# Substitutions in a minibinder against a bacterial RES domain-containing protein

The target was a bacterial RES domain-containing protein.

Target sequence: MDTQLFWRLVKSRYVATAFDGYGARTFGGRWNSRGRECVYLGSSKALCVLETLVHLEIEDIAEGYSFLTIAIPTELIATLDLDTLPKDWQADPAPISTQQIGDQWLADVSNGLLLRVPSTITGEWNALFNPEHPEAKTALLSVKAEPFIIDPRLGKRC

Starting binder sequence: GRARVDIRIRGDASPAEMQAEAERALAAEGATRVRLHGDDDGEVLVAFRLNGEIRVFSNESRDPSKRAEMHLSEKGIHLILNFENDQ

Co-folded model of the target and the binder:
Amino acid sequence: MDTQLFWRLVKSRYVATAFDGYGARTFGGRWNSRGRECVYLGSSKALCVLETLVHLEIEDIAEGYSFLTIAIPTELIATLDLDTLPKDWQADPAPISTQQIGDQWLADVSNGLLLRVPSTITGEWNALFNPEHPEAKTALLSVKAEPFIIDPRLGKRC
Amino acid sequence: GRARVDIRIRGDASPAEMQAEAERALAAEGATRVRLHGDDDGEVLVAFRLNGEIRVFSNESRDPSKRAEMHLSEKGIHLILNFENDQ
């Protein structure tokens, strides 16, 4: 079975709950409204670091982080049709239009386990993992965690 | 003196409505440059400028003087901030 790797960067205290979808359900994100469970992943470690840095406070630099790596069967991966992107998809705060796209995709587990979505930072792929998909628990068996330290030079502009 | 700010976000609020409600609630105390951000792990940050200082509150802050109380219900999110506002 062919698989593809995806990553999530989390504060180390959240490793045990990193795939339950709690934060996305609680606050919403660009691709989900509040009340919809999903987990945001990146297609590379570098992209995950960038996505974290845009919201980082100075106090958070000293925090301990962990990278989580998950292997997703390729037949369960979908990719958002970029021709369907709303004109305002990159807006900050996130628009309702992109939340509706993600909500609709997540609501039907036959759509897949993971949906690739574009990053507003680089245009590379982020991803939505659907924890309610029947294959989610099996995919979670592949999760590996490793400590990660954010390079302190990333908090300096020298 | 001591200020208490209640930020009440409806369960169906858009990201823009969440941000606007935080701005409205903190403006009564003179705060500007208000930013509310909830992350994928369930941590919320509320940052603002007040009396020349940047203040940051979090529901997960280890410092009680920087901790936001967060209450979740089917009706939405209720954040409570307590701080000194010296005019």

Every structure and binding outcome described here was computed, and nothing was measured experimentally.

## 1. G11->P + L45->R

In the starting binder, loop residue G11 made a backbone hydrogen bond to target R34, while L45 on strand 3 only grazed target H55 and E57. Computed binding went up sharply with G11->P + L45->R, and this variant became the parent sequence.

P11 kept the hydrogen bond. R45 packed against target E57 and formed a salt bridge with target D60, despite lying near the positive target K11. A long basic side chain probably suited this acidic patch better than leucine, and proline may have stiffened the loop, but their contributions could not be separated.

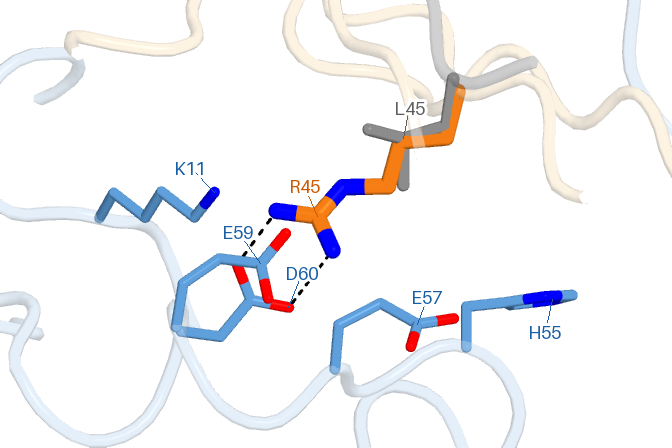
L45->R is shown with the old side chain in gray, the new one in orange, and target K11, H55, E57, E59 and D60 in blue. Here and below, any dashes link polar atoms that lie close in one sampled model; a bond that most other predictions lack is treated as absent in the text.

## 2. E43->A + V56->L

Binder E43 on strand 3 formed salt bridges with target K11 and R13, though it also sat near target D60. V56 on strand 4 rested against target E57. The variant underperformed the parent sequence in silico.

A43 only brushed target F27, and L56 still met target E57. Binder E60 picked up contacts with target K11 and Y14, apparently too little to replace the lost charge pairs.

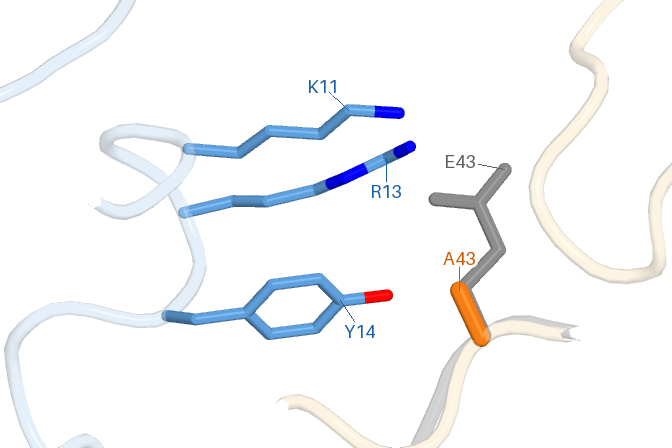
E43->A is shown with target K11, R13 and Y14.

## 3. E43->L + E60->R

Here the salt-bridging E43 was replaced along with binder E60, a loop residue in faint contact with target R13 and Y14. Computed binding fell steeply.

The complex could not be modelled with confidence, leaving no contacts to interpret. Removing two acids and adding a positive charge plausibly made a poor match for target K11 and R13.

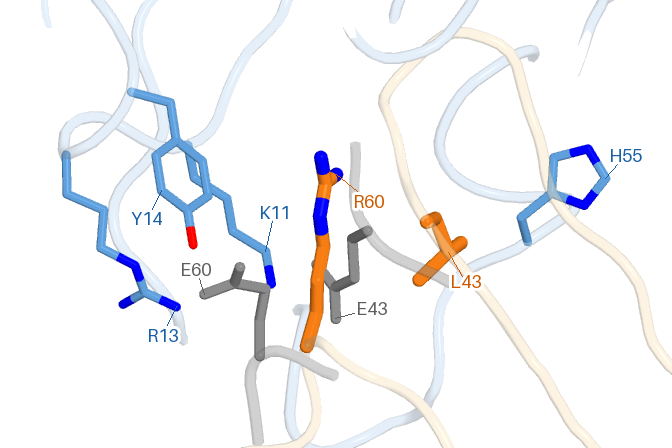
E43->L + E60->R is shown with target K11, R13, Y14 and H55.

## 4. D39->E + V44->T

Binder D39 on strand 2 lightly touched target G23 and F27, and V44 on strand 3 packed against that same phenylalanine. The pair of substitutions was expected to hurt greatly.

No reliable binding arrangement emerged. Threonine resembles valine in size but may have put a polar hydroxyl against the aromatic ring; the longer acid at 39 could also have interfered.

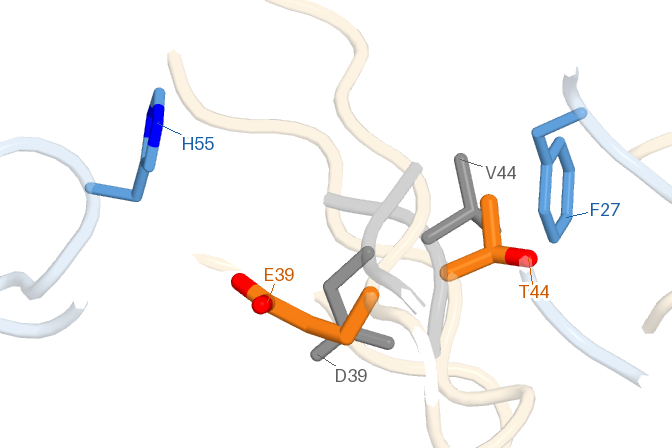
D39->E + V44->T is shown with target F27 and H55.

## 5. P15->W + E43->F

Aromatic residues replaced binder P15, which lay in helix 1 against target A94 and Q99, and E43, the partner of target K11 and R13. This variant underperformed by a wide margin in silico.

Its placement on the target was uncertain. Lost salt bridges, excess bulk at 15, or both could have been responsible.

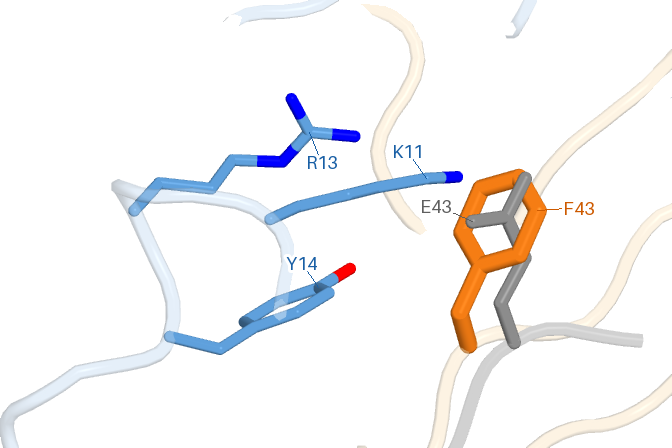
E43->F is shown with target K11, R13 and Y14.

## 6. P11->A + E43->P

Binder P11 held target R34 through its backbone, while E43 paired with target K11 and R13. With both replaced, computed binding went far down.

The prediction did not settle on a credible complex. Proline lacks both a charge and a backbone amide hydrogen, so it may have disturbed strand 3 as well as removing the salt bridges.

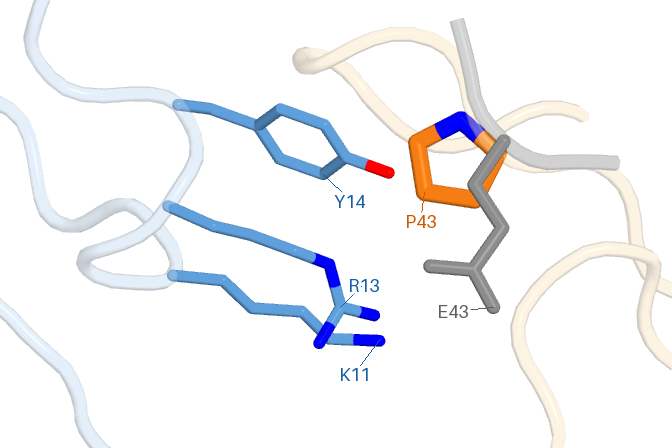
E43->P is shown with target K11, R13 and Y14.

## 7. A16->E + H37->D

Binder A16 in helix 1 skimmed target P93, and H37 on strand 2 packed against target H55. Making both acidic was expected to hurt badly.

E16 remained marginal, while D37 lost the histidine contact and lay near target D92. Binder S14, P15 and Q19 lost their packing on target I96, A94 and P93, respectively. Repulsion from target D92 may have pushed this part of the interface apart.

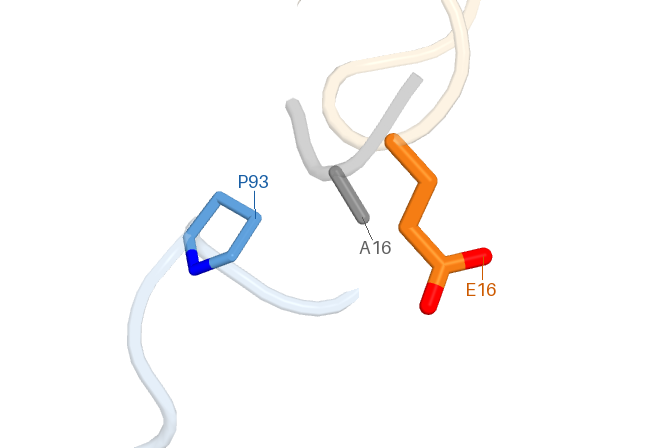
A16->E is shown with target P93.

## 8. H37->L + V44->K

This variant altered two packing contacts, binder H37 with target H55 and binder V44 with target F27. It strongly underperformed in silico.

There was no trustworthy complex to inspect. Burying a lysine charge against target F27 was a plausible cost, consistent with variant 4, although neither variant isolated position 44.

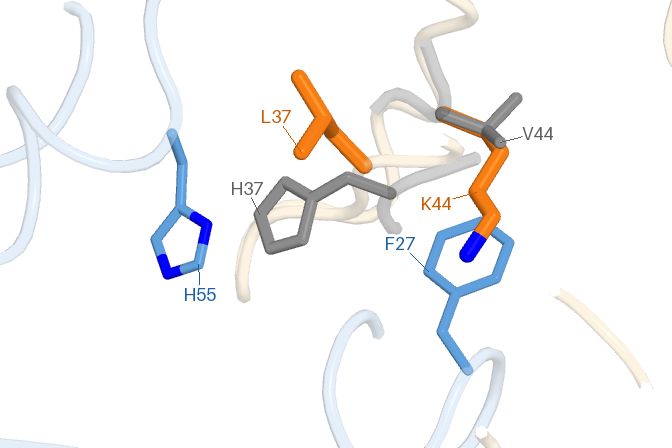
H37->L + V44->K is shown with target F27 and H55.

## 9. R45->H + A47->T

Binder R45 bridged to target D60 and packed against target E57, close to the like-charged target K11. A47, further along strand 3, had no steady contact. Computed binding went up, making this variant the parent sequence.

H45 kept the packing but had neither the salt bridge nor the charge conflict. T47 just reached target E57, and binder E43 gained a hydrogen bond and packing with target Y14. The bridge to target D60 thus appeared dispensable, perhaps offset by these other changes.

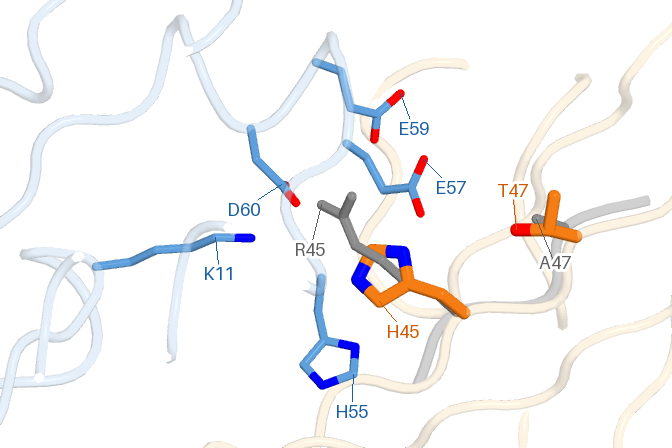
R45->H + A47->T is shown with target K11, H55, E57, E59 and D60.

## 10. H45->K + I54->H

Binder H45 rested against target E57, whereas I54 on strand 4 made no consistent contact. The variant outperformed the parent sequence in silico and took its place.

K45 kept the packing and restored the salt bridge to target D60, again near target K11. H54 added a hydrogen bond to target E57. Binder D40 regained a backbone hydrogen bond with target G23, while binder E43 lost its contacts with target R13 and Y14. Engaging both target acids with polar partners probably outweighed those losses.

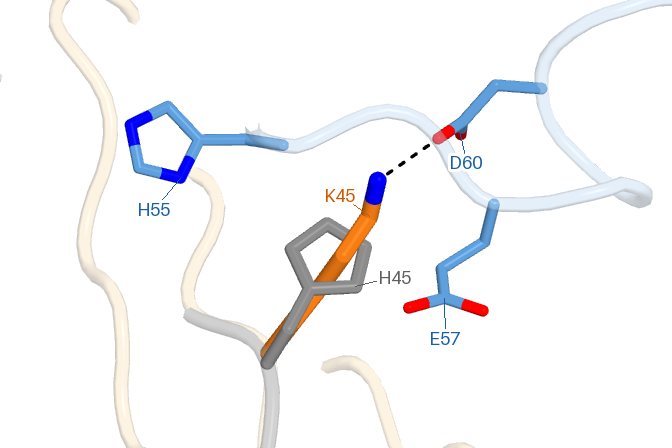
H45->K is shown with target H55, E57 and D60.

## 11. R35->N + D41->W

Binder R35 on strand 2 formed a salt bridge with target D92. Loop residue D41 formed another with target R8 and packed against target V10 and Y14. Computed binding was essentially unchanged, and the parent sequence was kept.

Both bridges disappeared, but W41 still lay against target V10 and Y14. Its larger surface, together with new binder contacts to target R13, E57 and E59, may have compensated.

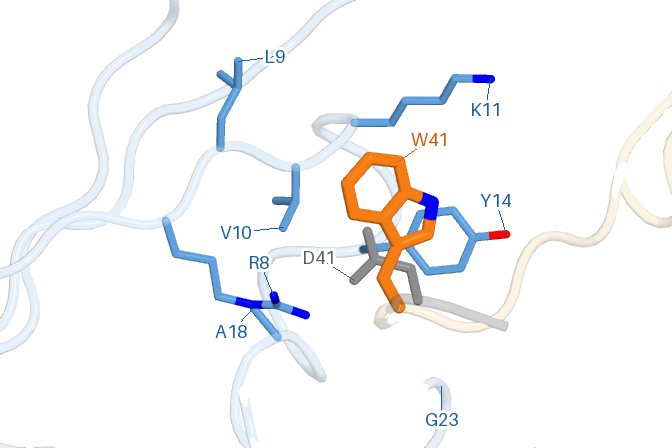
D41->W is shown with target R8, L9, V10, K11, Y14, A18 and G23.

## 12. R10->E + K45->Y

Binder R10 made a backbone hydrogen bond to target R34, and K45 engaged target E57 and D60. These substitutions were expected to hurt severely.

E10 lost steady contact with the target. Y45 retained the packing and hydrogen-bonded to target K11 and D60, while contacts around target F27 rearranged. Since variant 9 had managed without a salt bridge at 45, the lost loop bond or the bulk of tyrosine seemed likelier causes.

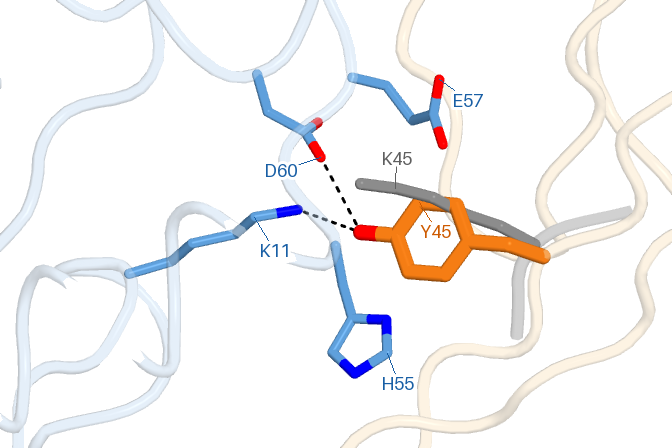
K45->Y is shown with target K11, H55, E57 and D60.

## 13. G38->E + R62->P

Binder G38 on strand 2 scarcely met target F27, and loop residue R62 sat near the like-charged target R13. Computed binding went down.

E38 packed against target F27, P62 made no steady contact, and binder K45 lost its packing on target E57. Placing a carboxylate beside the ring, or constraining the loop, may have cost more than relieving the repulsion gained.

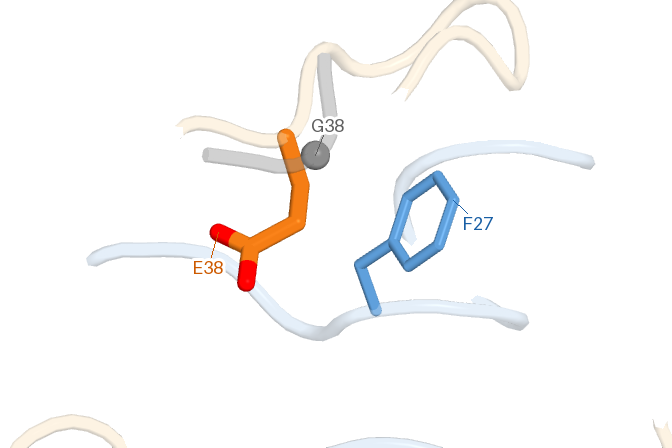
G38->E is shown with target F27.

## 14. P11->V + P15->A

Two binder prolines were replaced: P11, bonded through its backbone to target R34, and P15, seated against target A94 and Q99. In silico, the variant underperformed heavily.

V11 preserved the hydrogen bond, but A15 lost its hold. Binder Q19 left target P93, and binder D40 lost contacts with target G23 and Y40. The prolines probably supplied packing or rigidity that positioned other parts of the interface.

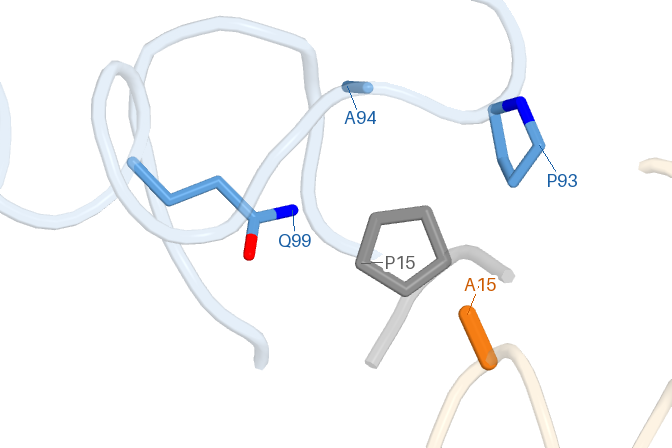
P15->A is shown with target P93, A94 and Q99.

## 15. G42->Y + T47->R

On binder strand 3, G42 made glancing contact with target Y22, G23 and F27, as T47 did with target E57. Enlarging both was expected to hurt.

Y42 packed against target Y22, and R47 formed a salt bridge with target E57. However, the hydrogen bonds from binder D40 to target G23 and from binder H54 to target E57 vanished. The new contacts may have displaced more useful ones.

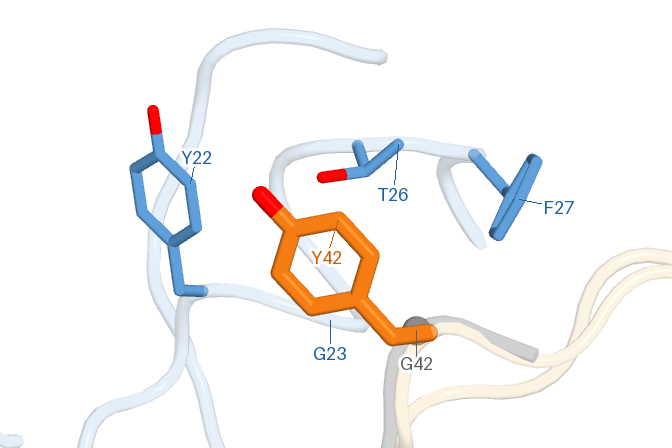
G42->Y is shown with target Y22, G23, T26 and F27.

## 16. G38->W + D39->T

Binder G38 and D39 both grazed target F27, with D39 also near target G23 and A24. The variant underperformed in silico.

W38 packed against target F27 and hydrogen-bonded to the backbone of target G28, while T39 stayed peripheral. These contacts did not explain the decline, although binder K45 lost its packing on target E57, as in the other variant that enlarged G38.

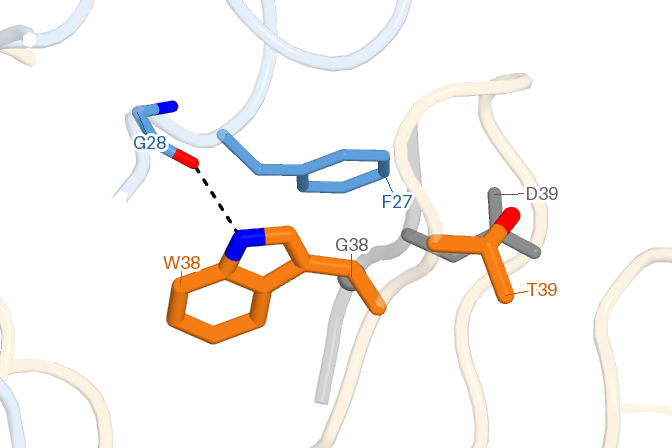
G38->W + D39->T is shown with target F27 and G28.

## 17. D12->P + R35->A

Binder loop residue D12 lay at the edge of contact with target R34, and binder R35 paired with target D92. Computed binding dropped sharply.

Neither new residue contacted the target steadily, and binder R10 and P11 both lost their backbone bonds to target R34. Because variant 11 had tolerated losing the bridge at 35, distortion of the loop by P12 was a reasonable, unproven explanation.

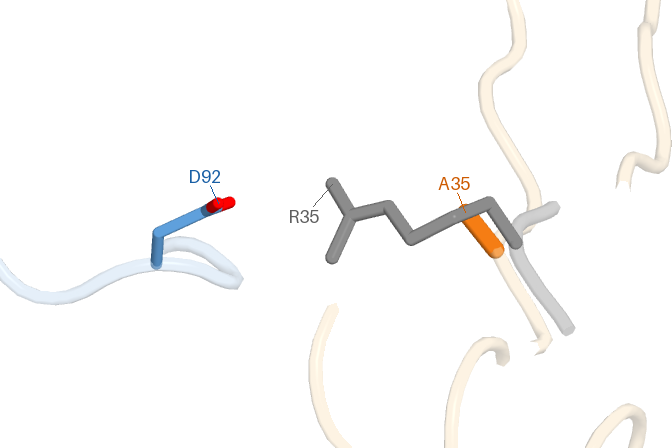
R35->A is shown with target D92.

## 18. E60->R + R62->L

Binder E60 hydrogen-bonded to target Y14, while R62 in the same loop lay close to target R13. Computed binding stayed about level, so the parent sequence was retained.

R60 packed against target Y14 and made a backbone hydrogen bond to target R13, which L62 also touched. Losing the bond between binder D40 and target G23 may have cancelled these gains. The tolerance of E60->R here suggested that E43->L mattered more in variant 3, though the backgrounds differed.

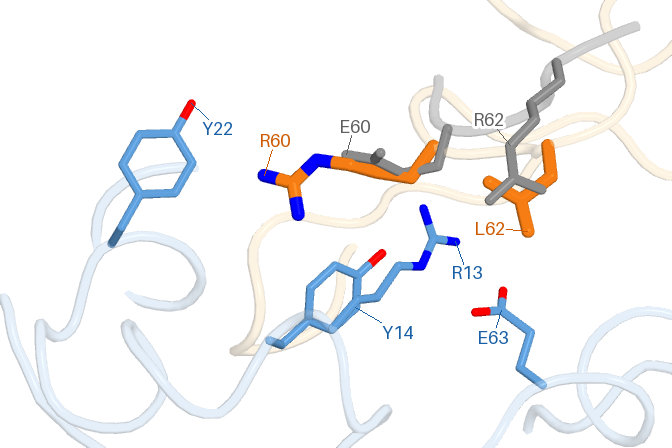
E60->R + R62->L is shown with target R13, Y14, Y22 and E63.

## The resulting design

Variant 10 ranked best overall and far outperformed the starting binder in silico. Relative to the start, it carried G11->P + L45->K + A47->T + I54->H.

Final binder sequence: GRARVDIRIRPDASPAEMQAEAERALAAEGATRVRLHGDDDGEVKVTFRLNGEHRVFSNESRDPSKRAEMHLSEKGIHLILNFENDQ

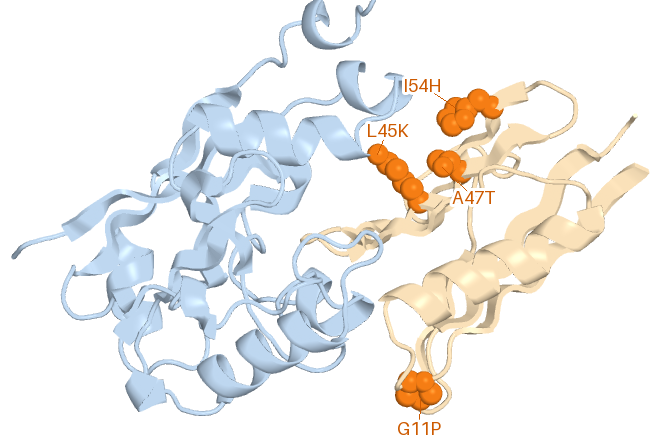
The whole final complex is shown with the target in pale blue, the binder in pale orange, and side chains that differ from the start as orange spheres.

## What the predictions favored

Substitutions came in pairs, so preferences at single positions remained inferences. Every improvement involved binder position 45, facing target E57 and D60. The predictions favored arginine, histidine or lysine there, with the best combination placing lysine at 45, threonine at 47 and a hydrogen-bonding histidine at 54.

They also favored an acid at binder 43 for target K11, a small nonpolar residue at 44 for target F27, histidine at 37 for target H55, and proline at 15 for target A94 and Q99. Binder M70 and I77, never varied, added nonpolar packing around target F27. Backbone geometry appeared important too, with binder 10 and 11 bonded to target R34 and binder D40 to target R8 and G23. Binder positions 35, 41, 60 and 62 accepted some changes without a net gain.

The predictions argued against removing the acid at 43, putting polar groups at 44, placing an acid near target D92, or disturbing the binder loop that met target R34. Variants that enlarged binder G38 or G42 also lowered computed binding, even though the larger side chains made new contacts.